# Antibody Fv variants against an HxlR family regulator

A helix-borne glutamate, flanked by leucines and contacted by both antibody chains, marks this site on an HxlR family transcriptional regulator from Methanobacteriaceae. All structures and binding changes here are computed by a model, not measured.

Target: MKKIKDYDDNCPIDDTLKLISKKWVIFIIRDIFLGKKQFSEFLEEKTLSNRVLTDTLKFMEDNDLITKQVFENDIKTEYSLTQKGFNLNKILYNMLEYGINEVNSGNLSEKQKEELLNEYETLFKIND

Starting design: VH: QVQLQESGPGLVKPSQTLSLTCSFSGFSFFSSFFRDGWIRQPSGKGLEWLAYINYNDYTYYNPSLKSRLTISKDTSKNQVSLKITSVTAADTAVYFCARSRIQPFYYWGQGTLVTVSS VL: DIQMTQSTSSLSASVGDRVTITCRASQRIDIPLAWYQQKPGKAVKLLIYYTKKLHSGVPSRFSGSGSGTDYTLTISSLQQEDFATYFCQQVLSDTRTFGQGTKLEIK

Backbone model:
Amino acid sequence: MKKIKDYDDNCPIDDTLKLISKKWVIFIIRDIFLGKKQFSEFLEEKTLSNRVLTDTLKFMEDNDLITKQVFENDIKTEYSLTQKGFNLNKILYNMLEYGINEVNSGNLSEKQKEELLNEYETLFKIND
Amino acid sequence: QVQLQESGPGLVKPSQTLSLTCSFSGFSFFSSFFRDGWIRQPSGKGLEWLAYINYNDYTYYNPSLKSRLTISKDTSKNQVSLKITSVTAADTAVYFCARSRIQPFYYWGQGTLVTVSS
Amino acid sequence: DIQMTQSTSSLSASVGDRVTITCRASQRIDIPLAWYQQKPGKAVKLLIYYTKKLHSGVPSRFSGSGSGTDYTLTISSLQQEDFATYFCQQVLSDTRTFGQGTKLEIK
């Protein structure tokens, strides 16, 4: 996929796309809402390589979506959302809602869709 | 109305391989949101998770049992299977299959008893 | 692995009692903790997910709470059908470990 070019127009949609169109960014945001904090946890259930994850986390830090805390005594790093990163929660939810309702790749019943969307609403703190 | 049905041998001799199958019904196709797993419960004891597999065939095994476990799925038959090699009396348990969406197991089978006896 | 400890293996109570069952994690869980109910010869039922959310069809007398490493399941007014074994489970990581269970028995 080609990089999104830097255009003269200052459309705020383009600003958002520059952040979330990088592969894995939105999925790492999802994972942090699910409670994951550590590098090894972000690799779970993905075909994501260590190098790609390293580059993605660096990109997310540089764009103020996440912050990391280094625990030098334990040689341990944990990642958390900044407020800017947290504010992607509604975008993430709406992408899921569209995928579940309009794409329906899971072939879910209407009851299953409702249950799944309620679960994501809770996890992504949509109404908090 | 998703239903899960475990199928197993009932009785297995020590050192043999235990094979279990979980059949799913009330669902047209596998969903990219589902993770399917196996849990067991020895008589009078707690629940022990064994393994799970997701829609992309990512697998994860209980580390204490990993060398003896194989989980697989057959999407054309809507089935998930578990094999446990080199069984002993300690593997006697009720075996459950379960399906989770994002995190907790929402759907459980009724369980199937497997007895390992010499 | 995250170890889940239910320090009480058996608890006796009477119908109408308020009952609290505890679960402790070996490390911080935050949100992804579930509670299950099991009756002899029956399928396991999900009661509570994400620490405090009631699963569909679960009576409102059940509630969950907790944070960090310490979690509780509360039954506000025990009913005859609530005598069962209760398990907590962490679902933060791949390991998805269960507590040992707490059997709730009639006094």

Binder residues carry H: for the heavy chain or L: for the light chain, and target residues have no prefix. Numbering is sequential along each chain. At the start, CDR-H3 and CDR-L2 meet around that glutamate, Glu119, while CDR-H1, CDR-H2 and CDR-L3 reach a loop bearing Glu44 and Glu45.

## H:R101L

Predicted binding strength for H:R101L is higher than for the starting design. In CDR-H3, the arginine forms salt bridges with Glu115 and Glu119 and rests on Leu116. Leucine gives up the bridges and lies against Glu115 and Leu116. H:Pro104 and H:Tyr106 gain packing on the same helix, though H:Ile102 leaves Leu34. Close nonpolar packing may be worth more here than charge pairing. This variant becomes the current lead.

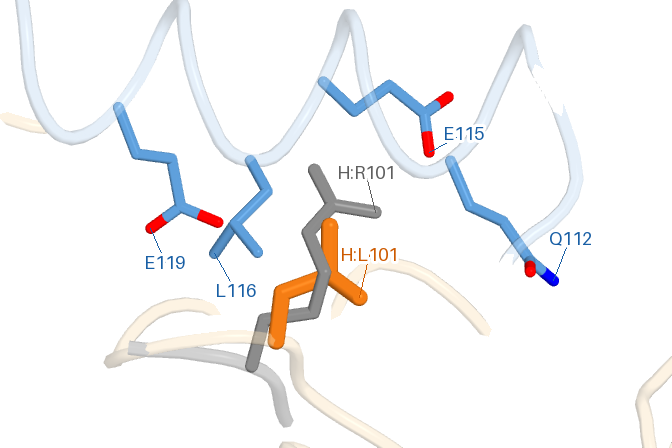
H:R101L, with the old side chain in gray, the new one in orange, and target residues Glu115, Leu116 and Glu119 in blue. The close-ups each come from a single predicted structure, whose polar contacts are dashed; the text follows the consensus of the predictions, so the two can differ.

## H:N54S

Computed binding for H:N54S is about the same as for the current lead. The CDR-H2 asparagine hydrogen-bonds to Glu45, whereas serine only sits against it. A new bond from H:Asn56 to the Glu45 backbone may compensate. The edit is not kept.

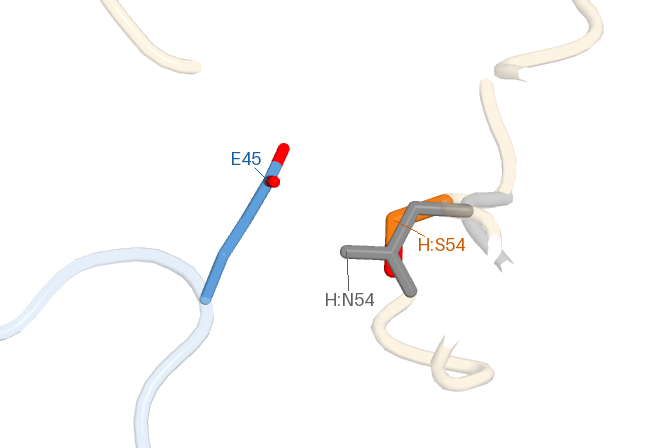
H:N54S beside target Glu45.

## H:S32V

In the H:S32V variant, the modelled interaction is preserved. This CDR-H1 serine grazes Ser105 and Gly106, and valine only brushes Asn104, so its extra nonpolar surface apparently finds little to cover. The lead stands.

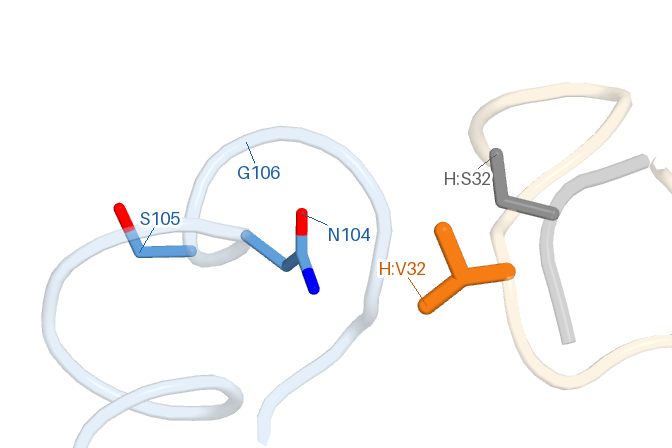
H:S32V with target Asn104, Ser105 and Gly106.

## H:F33M

For H:F33M, the prediction is little effect on binding. The CDR-H1 ring covers Gly106, Leu108 and Leu116, of which methionine keeps only Leu116. A flexible hydrophobic side chain seems adequate, although new hydrogen bonds elsewhere could mask a loss. Phenylalanine stays.

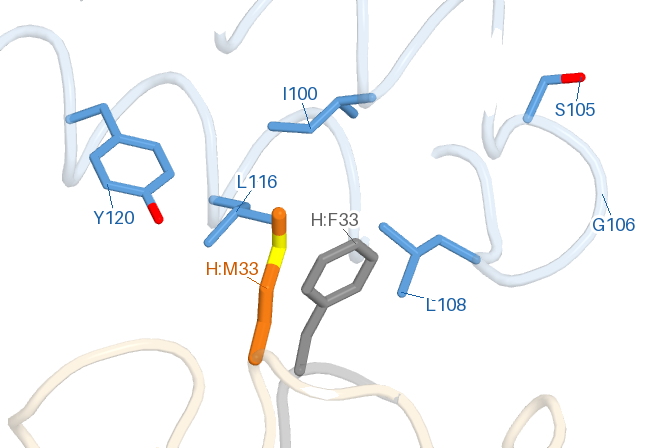
H:F33M with target Gly106, Leu108, Leu116 and Tyr120.

## L:Y50L

Predicted binding strength for L:Y50L is level with the current lead. Leucine retains the CDR-L2 tyrosine's packing on Thr122 and Leu123 but loses its hydrogen bond and packing with Glu119, which gains a bond from the H:Gln103 backbone. The hydroxyl therefore looks dispensable. The edit is set aside.

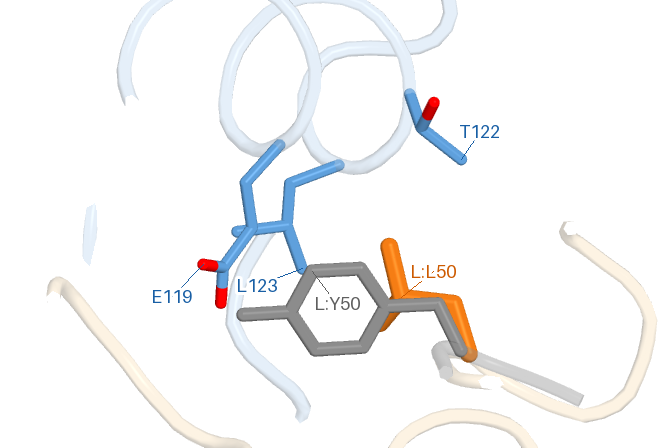
L:Y50L against target Glu119, Thr122 and Leu123.

## H:S28Q

The computation for H:S28Q gives essentially unaltered binding. Serine skims Asn107 from CDR-H1, and the longer glutamine skims Gly106 instead. Neither makes a firm contact, and serine remains.

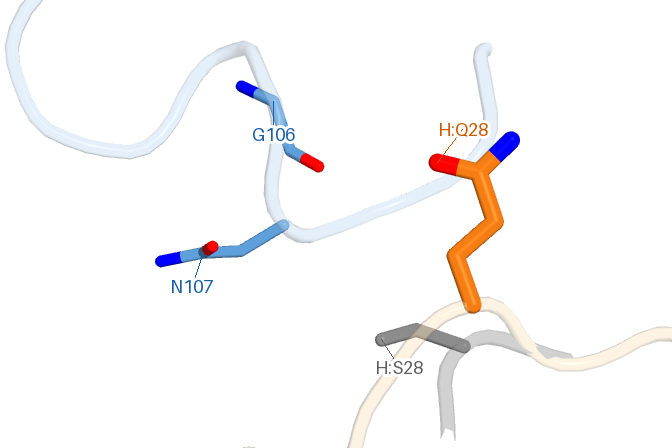
H:S28Q near target Gly106 and Asn107.

## H:N54A

With H:N54A, the interaction is expected to hold steady. Alanine cannot make the asparagine's hydrogen bond and hardly reaches Glu45. That bond probably adds little, perhaps because H:Arg35 already pairs with the carboxylate. The lead is unchanged.

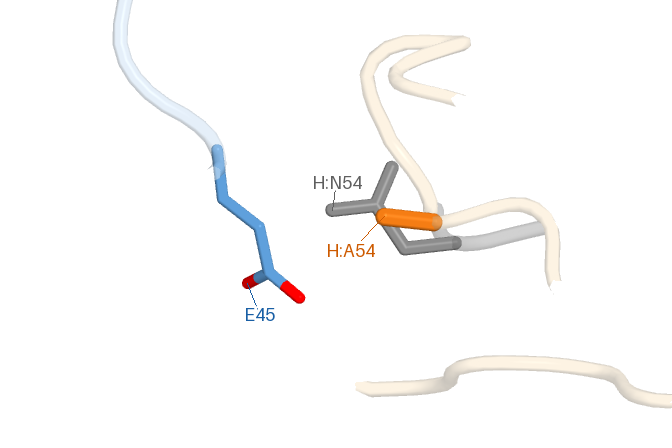
H:N54A beside target Glu45.

## L:K53N

The predicted call on L:K53N is no real change in binding. The CDR-L2 lysine only brushes Thr122, while asparagine settles against it. The closer fit brings no evident benefit, and lysine stays.

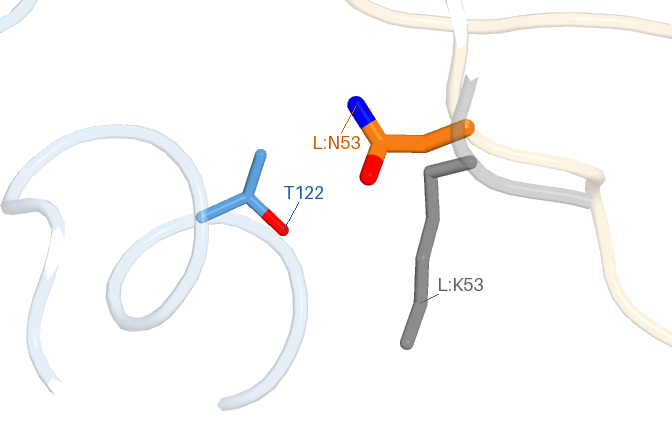
L:K53N next to target Thr122.

## H:Y107W

Modelled binding strength for H:Y107W roughly matches the current lead. The CDR-H3 tyrosine hydrogen-bonds to Glu115, whereas tryptophan makes only glancing contact with Gln112 and Glu115. This suggests that the bond contributes little. The edit is not carried forward.

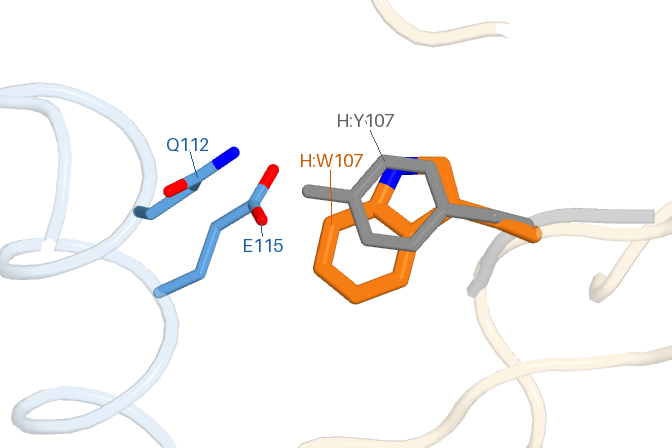
H:Y107W with target Gln112 and Glu115.

## H:N54D

Computed binding is about unchanged for H:N54D. Aspartate loses the bond to Glu45 and holds no stable target contact, while H:Tyr58 shifts from Glu45 to Thr47. With serine, alanine and aspartate all tolerated, this position appears to bear little load. Asparagine stays.

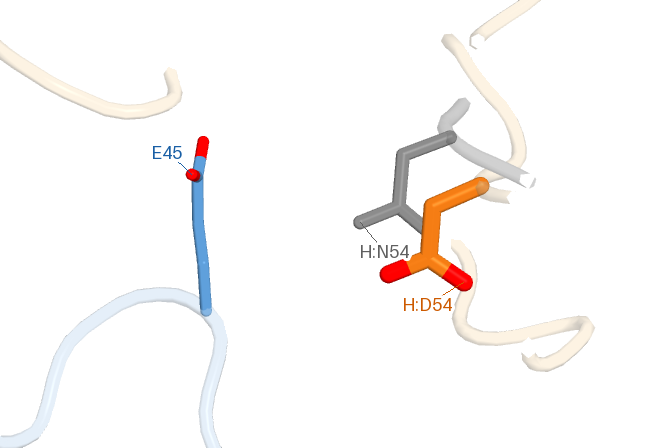
H:N54D with target Glu45.

## L:D94N

In the L:D94N variant, the predicted interaction is strengthened. The CDR-L3 aspartate presses against Glu44, bringing negative charges together. Asparagine is nearly the same size and keeps the contact without the charge, so relief of repulsion is the likely cause. The current lead becomes H:R101L + L:D94N.

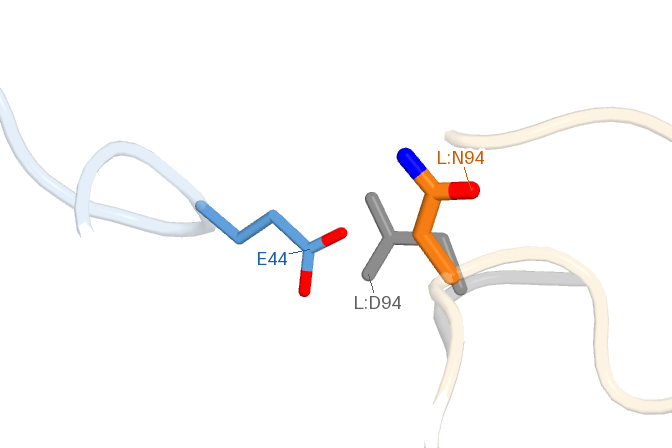
L:D94N beside target Glu44.

## L:L92S

For L:L92S, the prediction is reduced binding. The CDR-L3 leucine lies over Gly35 and Lys36, whereas the small, polar serine makes no lasting contact. H:Tyr58 also loses its hold on Lys46 and Thr47, and a hydrogen bond to Glu45 passes from H:Tyr52 to H:Tyr60. The lost packing plausibly explains the drop, and leucine is retained.

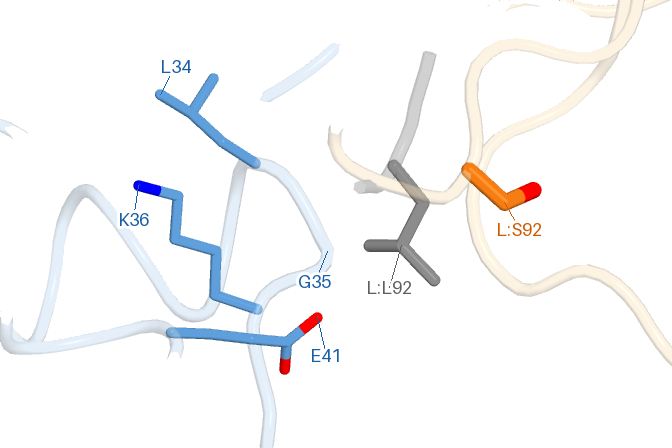
L:L92S with target Leu34, Gly35, Lys36 and Glu41.

## H:I102V

Predicted binding strength for H:I102V is on a par with the current lead. The CDR-H3 isoleucine nestles among Leu116, Glu119, Tyr120 and Leu123, with a backbone hydrogen bond to Glu119. The shorter valine keeps only the packing on Glu119 and Tyr120. The contacts do not explain why this costs so little. Isoleucine remains.

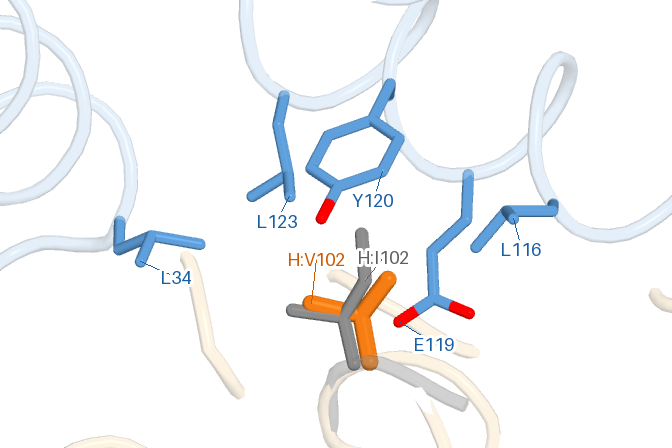
H:I102V among target Leu116, Glu119, Tyr120 and Leu123.

## L:Y50K

The computation for L:Y50K gives far weaker binding. Tyrosine engages Glu119, Thr122 and Leu123, but the lysine variant cannot be placed reliably on the target, so its contacts are unknown. Since leucine was tolerated here, a missing hydroxyl is an unlikely cause. More probably, a charged side chain sits poorly against Thr122 and Leu123, even with Glu119 nearby. The edit is dropped.

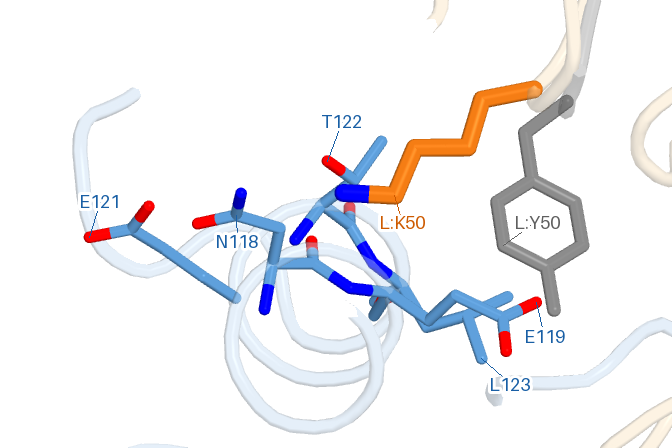
L:Y50K laid onto the earlier design's pose, with target Glu119, Thr122 and Leu123.

## L:P32Y

With L:P32Y, the modelled interaction grows stronger. The CDR-L1 proline scarcely reaches Leu34. Tyrosine lies against Leu34 and Gly35 and hydrogen-bonds to the target backbone at Phe33 and Gly35. A long ring with a polar tip can both cover a backbone and bond to it, which seems to outweigh the contacts lost by H:Tyr52 and H:Tyr58 along Glu45 to Thr47. The edit joins the current lead.

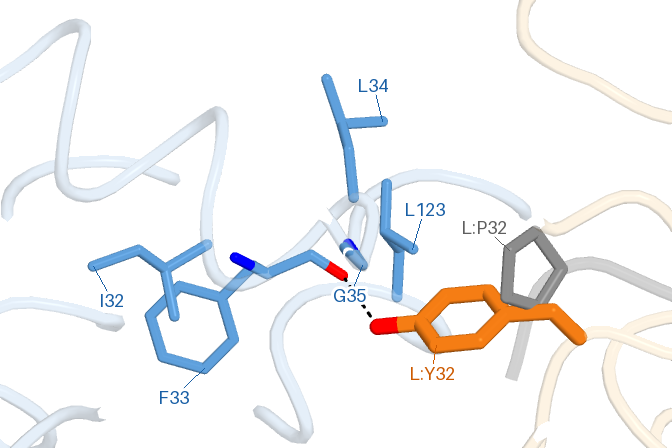
L:P32Y with target Phe33, Leu34 and Gly35.

## H:F30R

The predicted call on H:F30R is no appreciable effect on binding. Phenylalanine and arginine both just graze Asn107, so this CDR-H1 position is probably too peripheral for their different chemistry to matter. The lead stands.

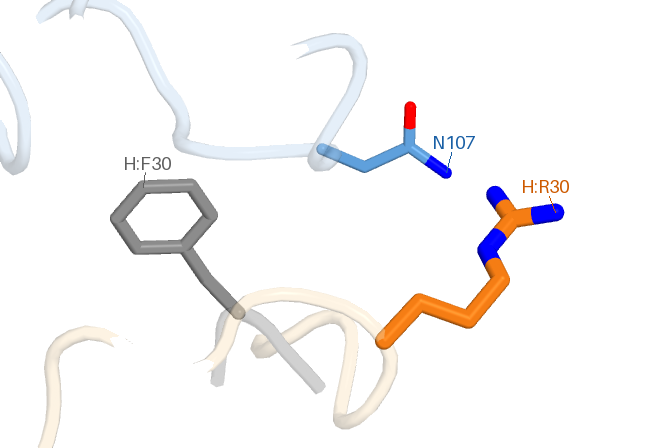
H:F30R near target Asn107, with the old binder laid onto the new pose.

## H:F34R

Expected binding strength for H:F34R is level with the current lead. The CDR-H1 phenylalanine rests on Leu108, while arginine finds no steady partner. H:Phe29 takes over Leu108, and H:Phe33 moves from Leu116 to the target's Arg30 and Leu34. This rearrangement may absorb the loss. The edit is not kept.

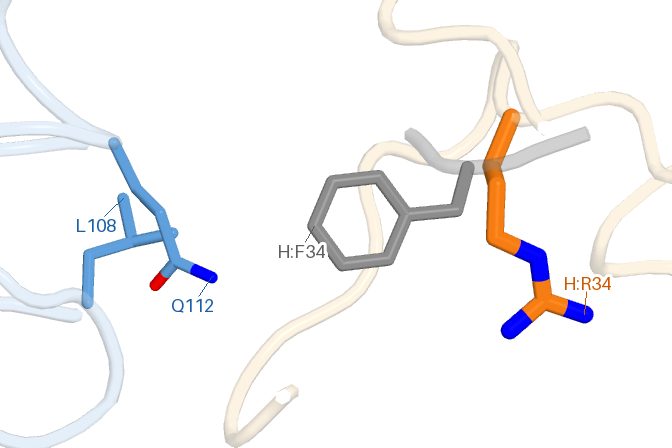
H:F34R with target Leu108 and Gln112.

## The final design and what the site favors

The best design in the series is H:R101L + L:D94N + L:P32Y. It is predicted to bind far better than the start, and its interface is modelled with confidence.

Final design: VH: QVQLQESGPGLVKPSQTLSLTCSFSGFSFFSSFFRDGWIRQPSGKGLEWLAYINYNDYTYYNPSLKSRLTISKDTSKNQVSLKITSVTAADTAVYFCARSLIQPFYYWGQGTLVTVSS VL: DIQMTQSTSSLSASVGDRVTITCRASQRIDIYLAWYQQKPGKAVKLLIYYTKKLHSGVPSRFSGSGSGTDYTLTISSLQQEDFATYFCQQVLSNTRTFGQGTKLEIK

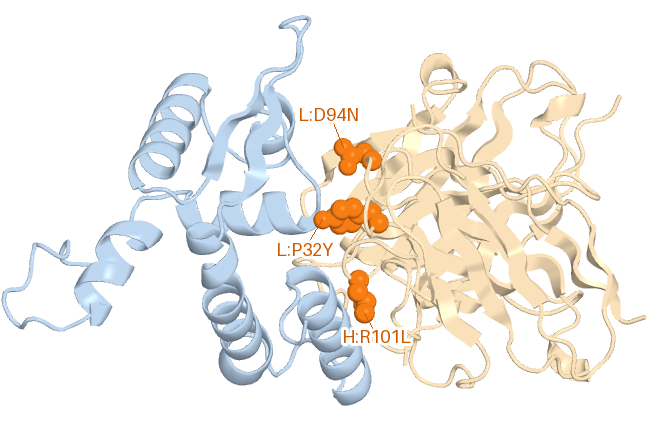
The final complex, with the target in pale blue, the binder in pale orange, and the side chains from H:R101L + L:D94N + L:P32Y as orange spheres.

Along the helix from Glu115 to Leu123, the predictions favor nonpolar and aromatic side chains despite the target's negative charge. H:Leu101, H:Ile102, H:Phe33 and L:Tyr50 supply much of the packing, while H:Tyr106, L:Tyr50 and the CDR-H3 backbone hydrogen-bond to Glu119. Leucine is preferred to arginine at H:101. Valine at H:102, methionine at H:33 and leucine at L:50 are each tolerated.

Around Leu34 and Gly35, the predictions favor side chains large enough to reach the target: tyrosine at L:32 and leucine at L:92. At the acidic loop, they favor neutral asparagine at L:94 facing Glu44, alongside the salt bridge from H:Arg35 to Glu45, which no variant tests.

The choices to avoid, by these predictions, are lysine at L:50 above all, serine at L:92 and a negative charge at L:94. The edits tried in CDR-H1 and at H:54, H:107 and L:53 make little difference to computed binding.